# Reading the interface between a minibinder and YehS

An arginine projects from a helix of YehS, an uncharacterized *Escherichia coli* protein, placing a positive charge right beside a nonpolar isoleucine. This mixed surface is the target of an 87-residue minibinder. Every structure and every change in binding described here is computed, and none is measured.

Target sequence: MLSNDILRSVRYILKANNNDLVRILALGNVEATAEQIAVWLRKEDEEGFQRCPDIVLSSFLNGLIYEKRGKDESAPALEPERRINNNIVLKKLRIAFSLKTDDILAILTEQQFRVSMPEITAMMRAPDHKNFRECGDQFLRYFLRGLAARQHVKKG

Starting binder: MVKLEELKPEERPEEDPENFEKNLKILDDLLFADSKNAKKLQGYYQKFGGSFYLLKIVKEKIDGKDFYVIYFHDEDNKHYKLLVEIE

Predicted starting complex, target first:
Amino acid sequence: MLSNDILRSVRYILKANNNDLVRILALGNVEATAEQIAVWLRKEDEEGFQRCPDIVLSSFLNGLIYEKRGKDESAPALEPERRINNNIVLKKLRIAFSLKTDDILAILTEQQFRVSMPEITAMMRAPDHKNFRECGDQFLRYFLRGLAARQHVKKG
Amino acid sequence: MVKLEELKPEERPEEDPENFEKNLKILDDLLFADSKNAKKLQGYYQKFGGSFYLLKIVKEKIDGKDFYVIYFHDEDNKHYKLLVEIE
């Protein structure tokens, strides 16, 4: 998935405005204006679309982890990935939202997306492992939709 | 009582692929516990981000204290262990 699409999906999950996204990105050590955030939230077919850099999405997800989980100053600083893929996005989001692999399965099941626990755990393996599984675009889309549904039912 | 150590090549563990799912569940429980150790473990886990590749988890007694020992490697195939004291 494009980093822009993931950013829009996470904004929807959080019910965040552009200033909220600026603040979260700043927690990830990237400074941007609300206007730059608005550009990155555009769909690919919209006028003035600009691709959100992968390092910006990675830094934003680190900022989200800090906001959701708190920052332990005695722990090592988070470093953004220079390359990002759906597997990395899934891994960061599960930390941010405190999701065990069992919770990921439940989210996908609630969205009527057929997946097994072995398939989900295989997404956690090293890319060069024989049993590694790529996190597909449709898997990630249904996961994001399911996460939004859960978060929107909760007060807060 | 969470400590990260880089491993020398001779210290690298054998893989435990048949227990990978079980070990992932142990890691999940350690990461999301309501404790100071869980919070510090999260910090280390997050540092490696999507490049934290679990190998195995064992229980060991070190100086009379019980630990989970989490073996993993990064994207450059550098190997580590995390010692997590069982509270």
């Amino acid at each position: 998935m494009l980093s822009n699409d993931i950013l829009r999906s996470v904004r929807y999950i959080l019910k965040a405005n552009n200033n909220d996204l600026v603040r979260i990105l700043a927690l990830g050590n990237v400074e941007a204006t609300a206007e730059q955030i608005a550009v990155w939230l555009r769909k690919e077919d919209e006028e003035g679309f600009q691709r959100c850099p992968d390092i910006v999405l990675s830094s934003f997800l680190n900022g989200l982890i800090y906001e959701k989980r708190g920052k332990d100053e005695s722990a090592p600083a988070l470093e953004p990935e220079r390359r990002i893929n759906n597997n990395i996005v899934l891994k960061k989001l599960r930390i941010a939202f405190s999701l065990k692999t069992d919770d990921i399965l439940a989210i996908l099941t609630e969205q009527q997306f057929r997946v097994s626990m072995p398939e989900i755990t295989a997404m956690m393996r090293a890319p060069d492992h024989k049993n590694f599984r790529e996190c597909g675009d449709q898997f990630l889309r249904y996961f994001l939709r399911g996460l939004a549904a859960r978060q929107h039912v909760k007060k807060g | 009582m969470v400590k990260l150590e880089e491993l020398k090549p001779e210290e690298r563990p054998e893989e435990d692929p048949e227990n990978f799912e079980k070990n992932l569940k142990i890691l999940d429980d350690l990461l999301f516990a309501d404790s100071k150790n869980a919070k510090k473990l999260q910090g280390y886990y997050q540092k490696f981000g999507g490049s934290f590749y679990l190998l195995k988890i064992v229980k060991e007694k070190i100086d009379g204290k019980d630990f989970y020992v989490i073996y993993f490697h990064d994207e450059d195939n550098k190997h580590y262990k995390l010692l997590v004291e069982i509270e």

That arginine, target R94, meets D28 on the binder's first helix and Y45 on its second. Each round mutates the parent sequence, meaning the best binder so far, and mutations carry forward only where stated.

## The two helices

Binder Y45 hydrogen-bonds to target R94 and touches I95, while binder Q46 rests against target I65, L78 and I95. What follows from Y to I at position 45 with Q to D at position 46?

Predicted affinity decreases sharply. Binder I45 has no lasting contact, although D46 forms a salt bridge with target R69. Isoleucine cannot replace tyrosine's hydrogen bond, and aspartate probably suits the nonpolar patch poorly, but their effects cannot be separated.

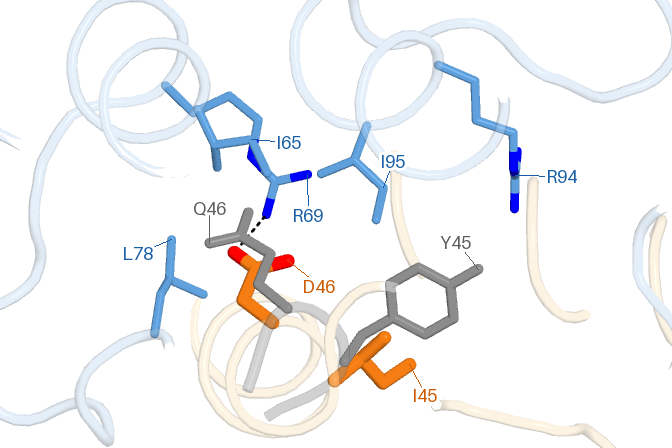
Y to I at position 45 and Q to D at position 46, with old side chains gray, new ones orange, and target I65, R69, R94 and I95 blue. Each close-up shows one of several predicted models, with close polar atoms joined by dashes; the text counts only contacts that most of the models share.

What if that same glutamine changes, Q to K at position 46, alongside I to L at position 57, a strand site with no stable target contact?

The pair comes out far behind in the prediction. Binder K46 leaves the nonpolar patch and hydrogen-bonds to the backbone of target R69, while binder G50 loses its bond to target E81. Both losses plausibly contribute.

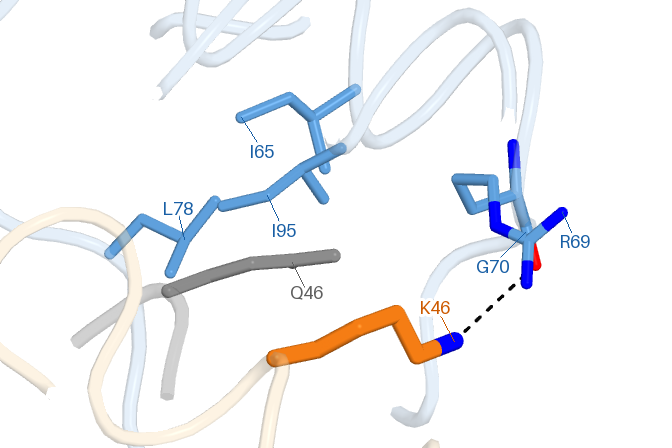
Q to K at position 46, with target I65, R69, L78 and I95.

On the first helix, binder E21 lies against target M117 and T121, and binder D29 pairs with target K100. How do E to Y at position 21 and D to Q at position 29 fare?

They are disfavored by the calculation. The tyrosine keeps the glutamate's partners, but the neutral glutamine lets go of target K100. The missing salt bridge is a likely cost.

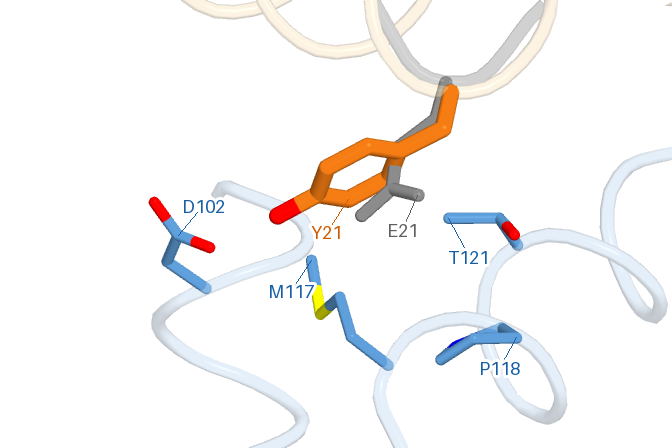
E to Y at position 21, with target M117, P118 and T121.

Besides E21 with those same partners, the binder has K25 grazing target D102, and L83 with no regular partner. What comes of E to D at position 21, K to E at position 25 and L to T at position 83?

The predicted effect is negative. The shorter binder D21 hydrogen-bonds to target T121 but no longer reaches M117, and binder E25 sits near target D102. Repulsion between these last two acids may add to the lost packing.

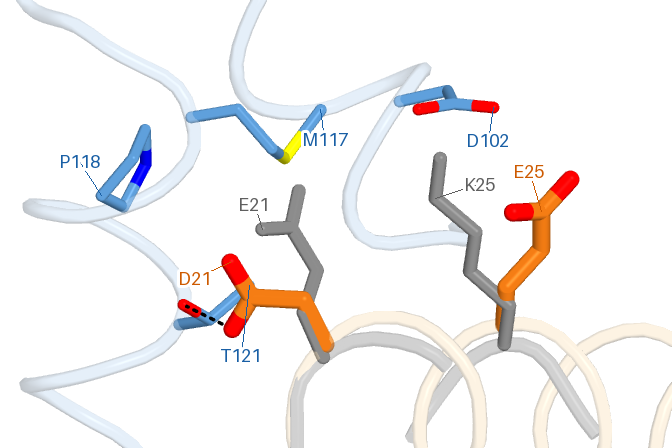
E to D at position 21 and K to E at position 25, with target D102, M117 and T121.

## The target loops around P76 and R125

Binder P17 brushes target R125, while binder K39 and K47 touch target D72 and P76, respectively. What happens with P to D at position 17, K to R at position 39 and K to I at position 47?

Predicted affinity increases, and this design becomes the parent sequence. Binder D17 forms a salt bridge with target R125 and a hydrogen bond with N131. Binder I47 stays against target P76, and binder R39 has no persistent partner. The new charge pair is the likeliest explanation, though it is not tested alone.

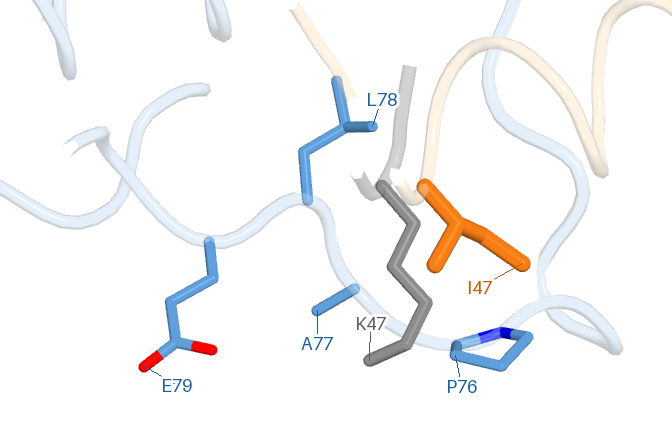
K to I at position 47, with target P76, A77, L78 and E79.

With binder D17 on target R125 and N131, binder I47 on target P76, and binder N23 unengaged, what do D to P at position 17, N to Y at position 23 and I to K at position 47 do?

The combination is predicted to be damaging. Binder K47 gains a salt bridge with target E79, and binder P17 makes a backbone hydrogen bond to target R125. However, that arginine loses its salt bridges to binder positions 15 and 17, which suggests that acids there outweigh the new contacts.

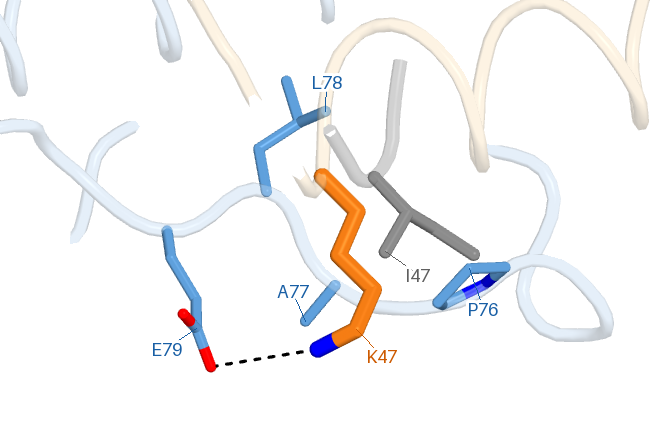
I to K at position 47, with target P76 and E79.

Binder D17 pairs with target R125, and binder Y53, on a strand, lies along target R125, A126 and P127. How does the calculation treat D to Y at position 17 with Y to W at position 53?

It strongly disfavors them. Binder Y17 touches target H129, and binder W53 keeps only target A126 and P127. Both let go of the arginine, while binder F20 loses target T121 and M124. The added bulk may unsettle this whole end of the interface.

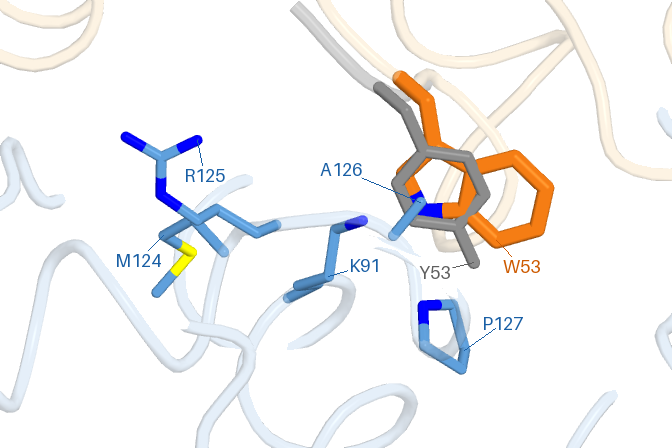
Y to W at position 53, with target M124, R125, A126 and P127.

## The surface around target R69, R94 and K100

Binder G43 has no settled contact, Q46 leans on target I65 and I95, and binder S51 skims target E81. What results from G to S at position 43, Q to K at position 46 and S to N at position 51?

This variant comes out behind in the prediction. New hydrogen bonds join the serine to target D72, the lysine to the backbone of target R69 and G70, and the asparagine to target E81. The lysine again lacks contact with target I95, and exposed polar bonds, which compete with water, may be poor compensation.

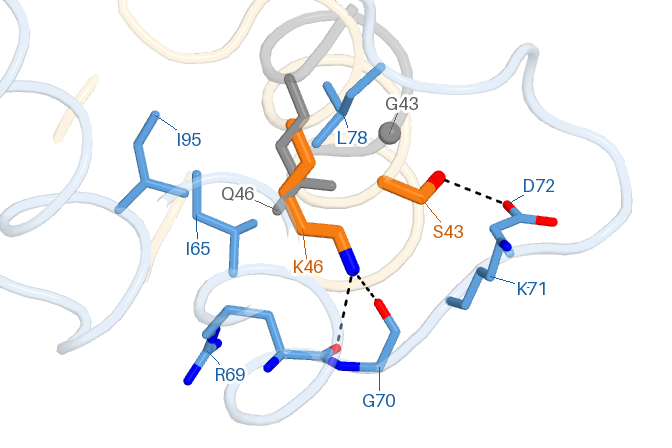
G to S at position 43 and Q to K at position 46, with target R69, G70, D72 and I95.

Binder L24 nestles against target T121 and M124, and binder F32 covers target S98, L99 and K100. What is the effect of L to S at position 24 with F to Q at position 32?

The predicted effect is strongly negative. Binder S24 only grazes target R94, while binder Q32 hydrogen-bonds to target R69 and the backbone of S98 and L99. These bonds probably cannot repay the lost nonpolar burial.

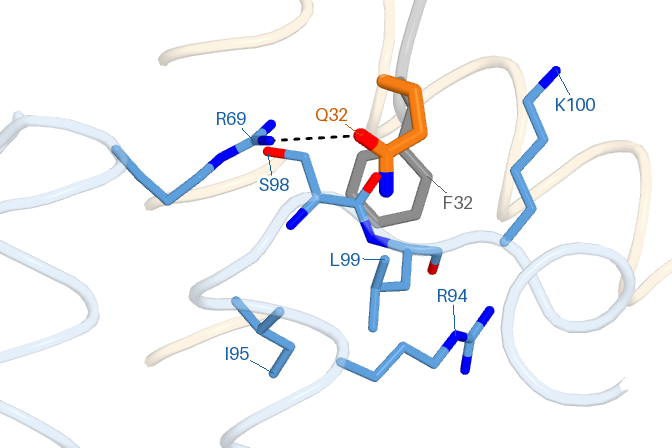
F to Q at position 32, with target R69, S98, L99 and K100.

Binder L24 meets target T121 and M124, and a turn later binder D28 pairs with target R94, touches K100 and hydrogen-bonds to T101. Where do L to W at position 24 and D to T at position 28 lead?

Predicted affinity decreases steeply. The tryptophan retains only target M124, and the threonine loses the salt bridge and hydrogen bonds. Binder Y45 also releases target R94. Disruption of this polar network is a likely cause, although the large ring may fit badly too.

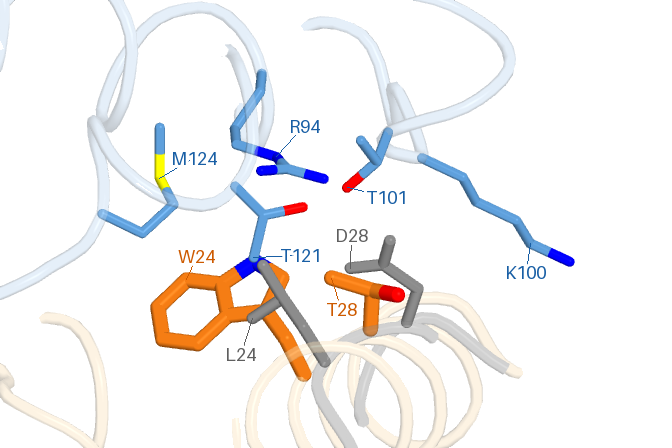
L to W at position 24 and D to T at position 28, with target R94, T101, T121 and M124.

Binder D17 engages target R125 and N131, binder F32 spans target S98 to K100, and binder E75 lacks a steady partner. What about D to Y at position 17, F to W at position 32 and E to W at position 75?

Together they are predicted to be damaging. Binder W32 adds contacts with target R69 and I95, and binder W75 reaches target R83 and P127. Binder Y17 again trades the salt bridge for contact with target H129, which may cost more than the larger rings supply.

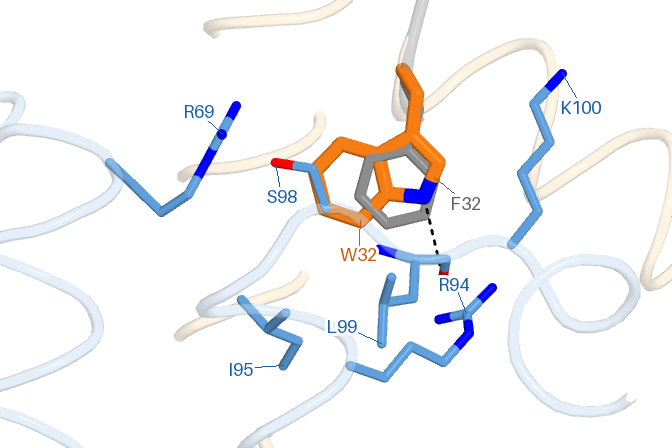
F to W at position 32, with target R69, I95, S98, L99 and K100.

## The binder's second helix and adjoining loop and strands

Binder I47 touches target P76, whereas binder R39 and I57 have no lasting partners. How do R to K at position 39, I to Y at position 47 and I to L at position 57 compare with the parent sequence?

They come out slightly ahead in the prediction and are carried forward. The tyrosine rests on target P76, the lysine brushes target D72, and the leucine stays unengaged. Aromatic rings often stack well on proline, but the contacts change too little to explain the gain.

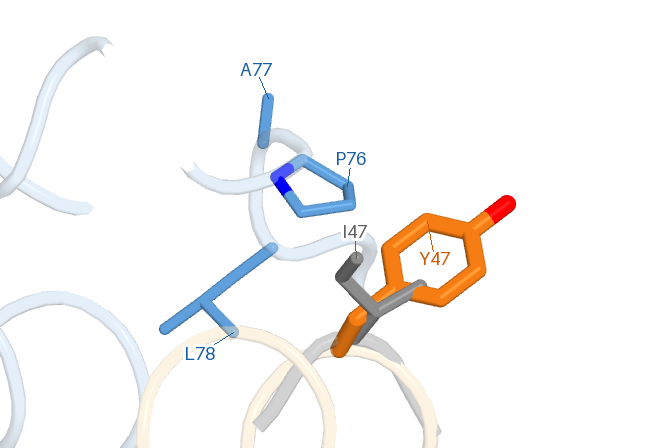
I to Y at position 47, with target P76, A77 and L78.

Binder S51 and H73 make only glancing contact with target E81 and A126, respectively. What follows from S to N at position 51 with H to K at position 73?

Predicted affinity increases slightly, and both mutations join the parent sequence. Binder K73 forms a salt bridge with target D128. The asparagine lightly touches target E81, I88 and K91, while the backbone of binder F52 gains a hydrogen bond to that lysine. Either mutation could be responsible.

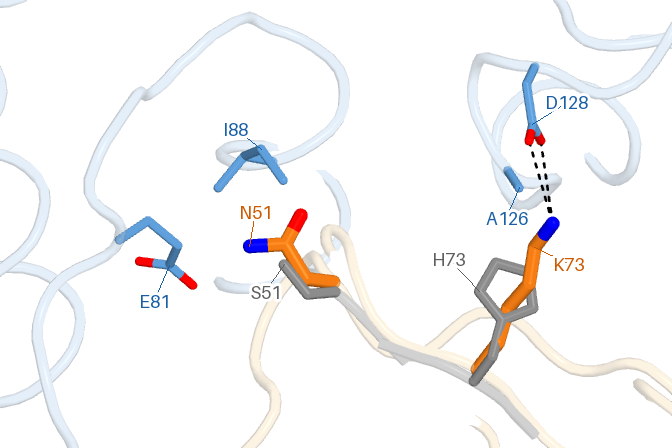
S to N at position 51 and H to K at position 73, with target E81, I88, A126 and D128.

Binder E15 pairs with target R125, binder Q46 touches target I65 and I95, and the backbone of binder G50 bonds to target E81 and K91. What comes of E to T at position 15, Q to M at position 46 and G to A at position 50?

The set is disfavored by the calculation. The methionine keeps both target isoleucines and adds R69, but the threonine loses the salt bridge. The alanine gains target I88 while giving up E81. The lost polar contacts may be to blame.

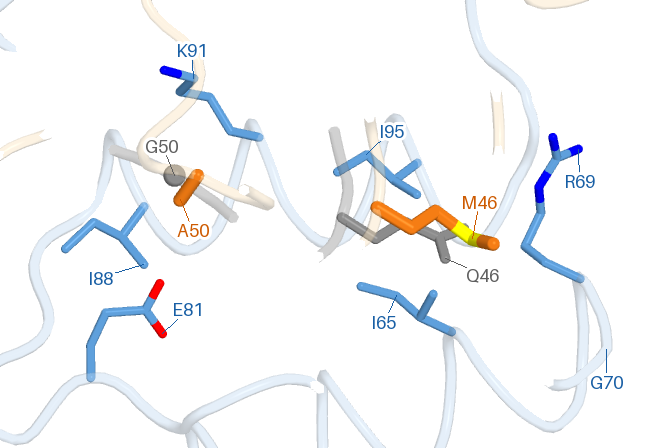
Q to M at position 46 and G to A at position 50, with target I65, E81, I88, K91 and I95.

Binder N51 skims target E81, I88 and K91, while binder N37 and L57 have no regular contacts. What happens with N to I at position 37, N to S at position 51 and L to I at position 57?

The predicted effect is negative. None of the new side chains holds onto the target, and binder F52 loses its backbone bond to target K91. Asparagine may help position the loop, but that bond also appears in earlier variants with serine, so the explanation is uncertain.

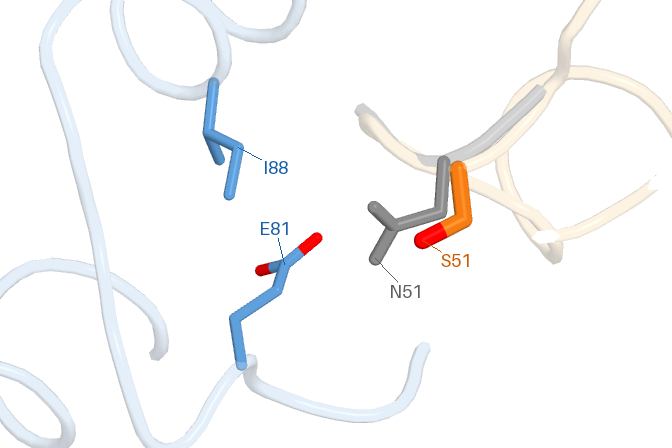
N to S at position 51, with target E81 and I88.

## The whole interface

The best design overall is: MVKLEELKPEERPEEDDENFEKNLKILDDLLFADSKNAKKLQGYYQYFGGNFYLLKLVKEKIDGKDFYVIYFKDEDNKHYKLLVEIE

It comes out far ahead of the start in the prediction, and its interface is modelled with confidence. It carries P to D at position 17, K to Y at position 47, S to N at position 51, I to L at position 57 and H to K at position 73.

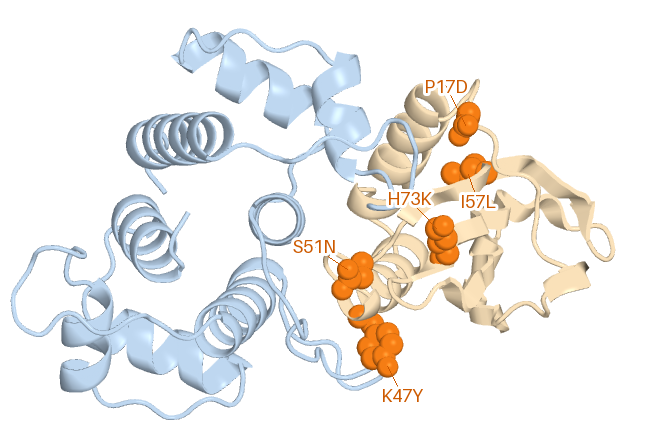
The final complex, with the target pale blue, the binder pale orange and side chains that differ from the start as orange spheres.

Because every round combines mutations, preferences at single positions remain inferences. At the center, the predictions favor binder D28 and Y45 holding target R94, flanked by nonpolar binder F20, L24 and F32. They also favor retaining binder Q46 against target I65 and I95, binder Y53 along target R125 to P127, and binder G50 in the loop. Tyrosine at position 47 and asparagine at position 51 accompany small predicted gains.

Around the rim, the predictions favor complementary charges: acids at binder positions 15 and 17 for target R125, an acid at 29 for target K100, and lysines at 25 and 73 for target D102 and D128. They disfavor designs that remove those acids, put a charge at 46 or an acid at 25, or replace L24 and F32 with polar residues. Larger rings and extra hydrogen bonds bring no predicted benefit when established salt bridges or nonpolar contacts are lost along the way.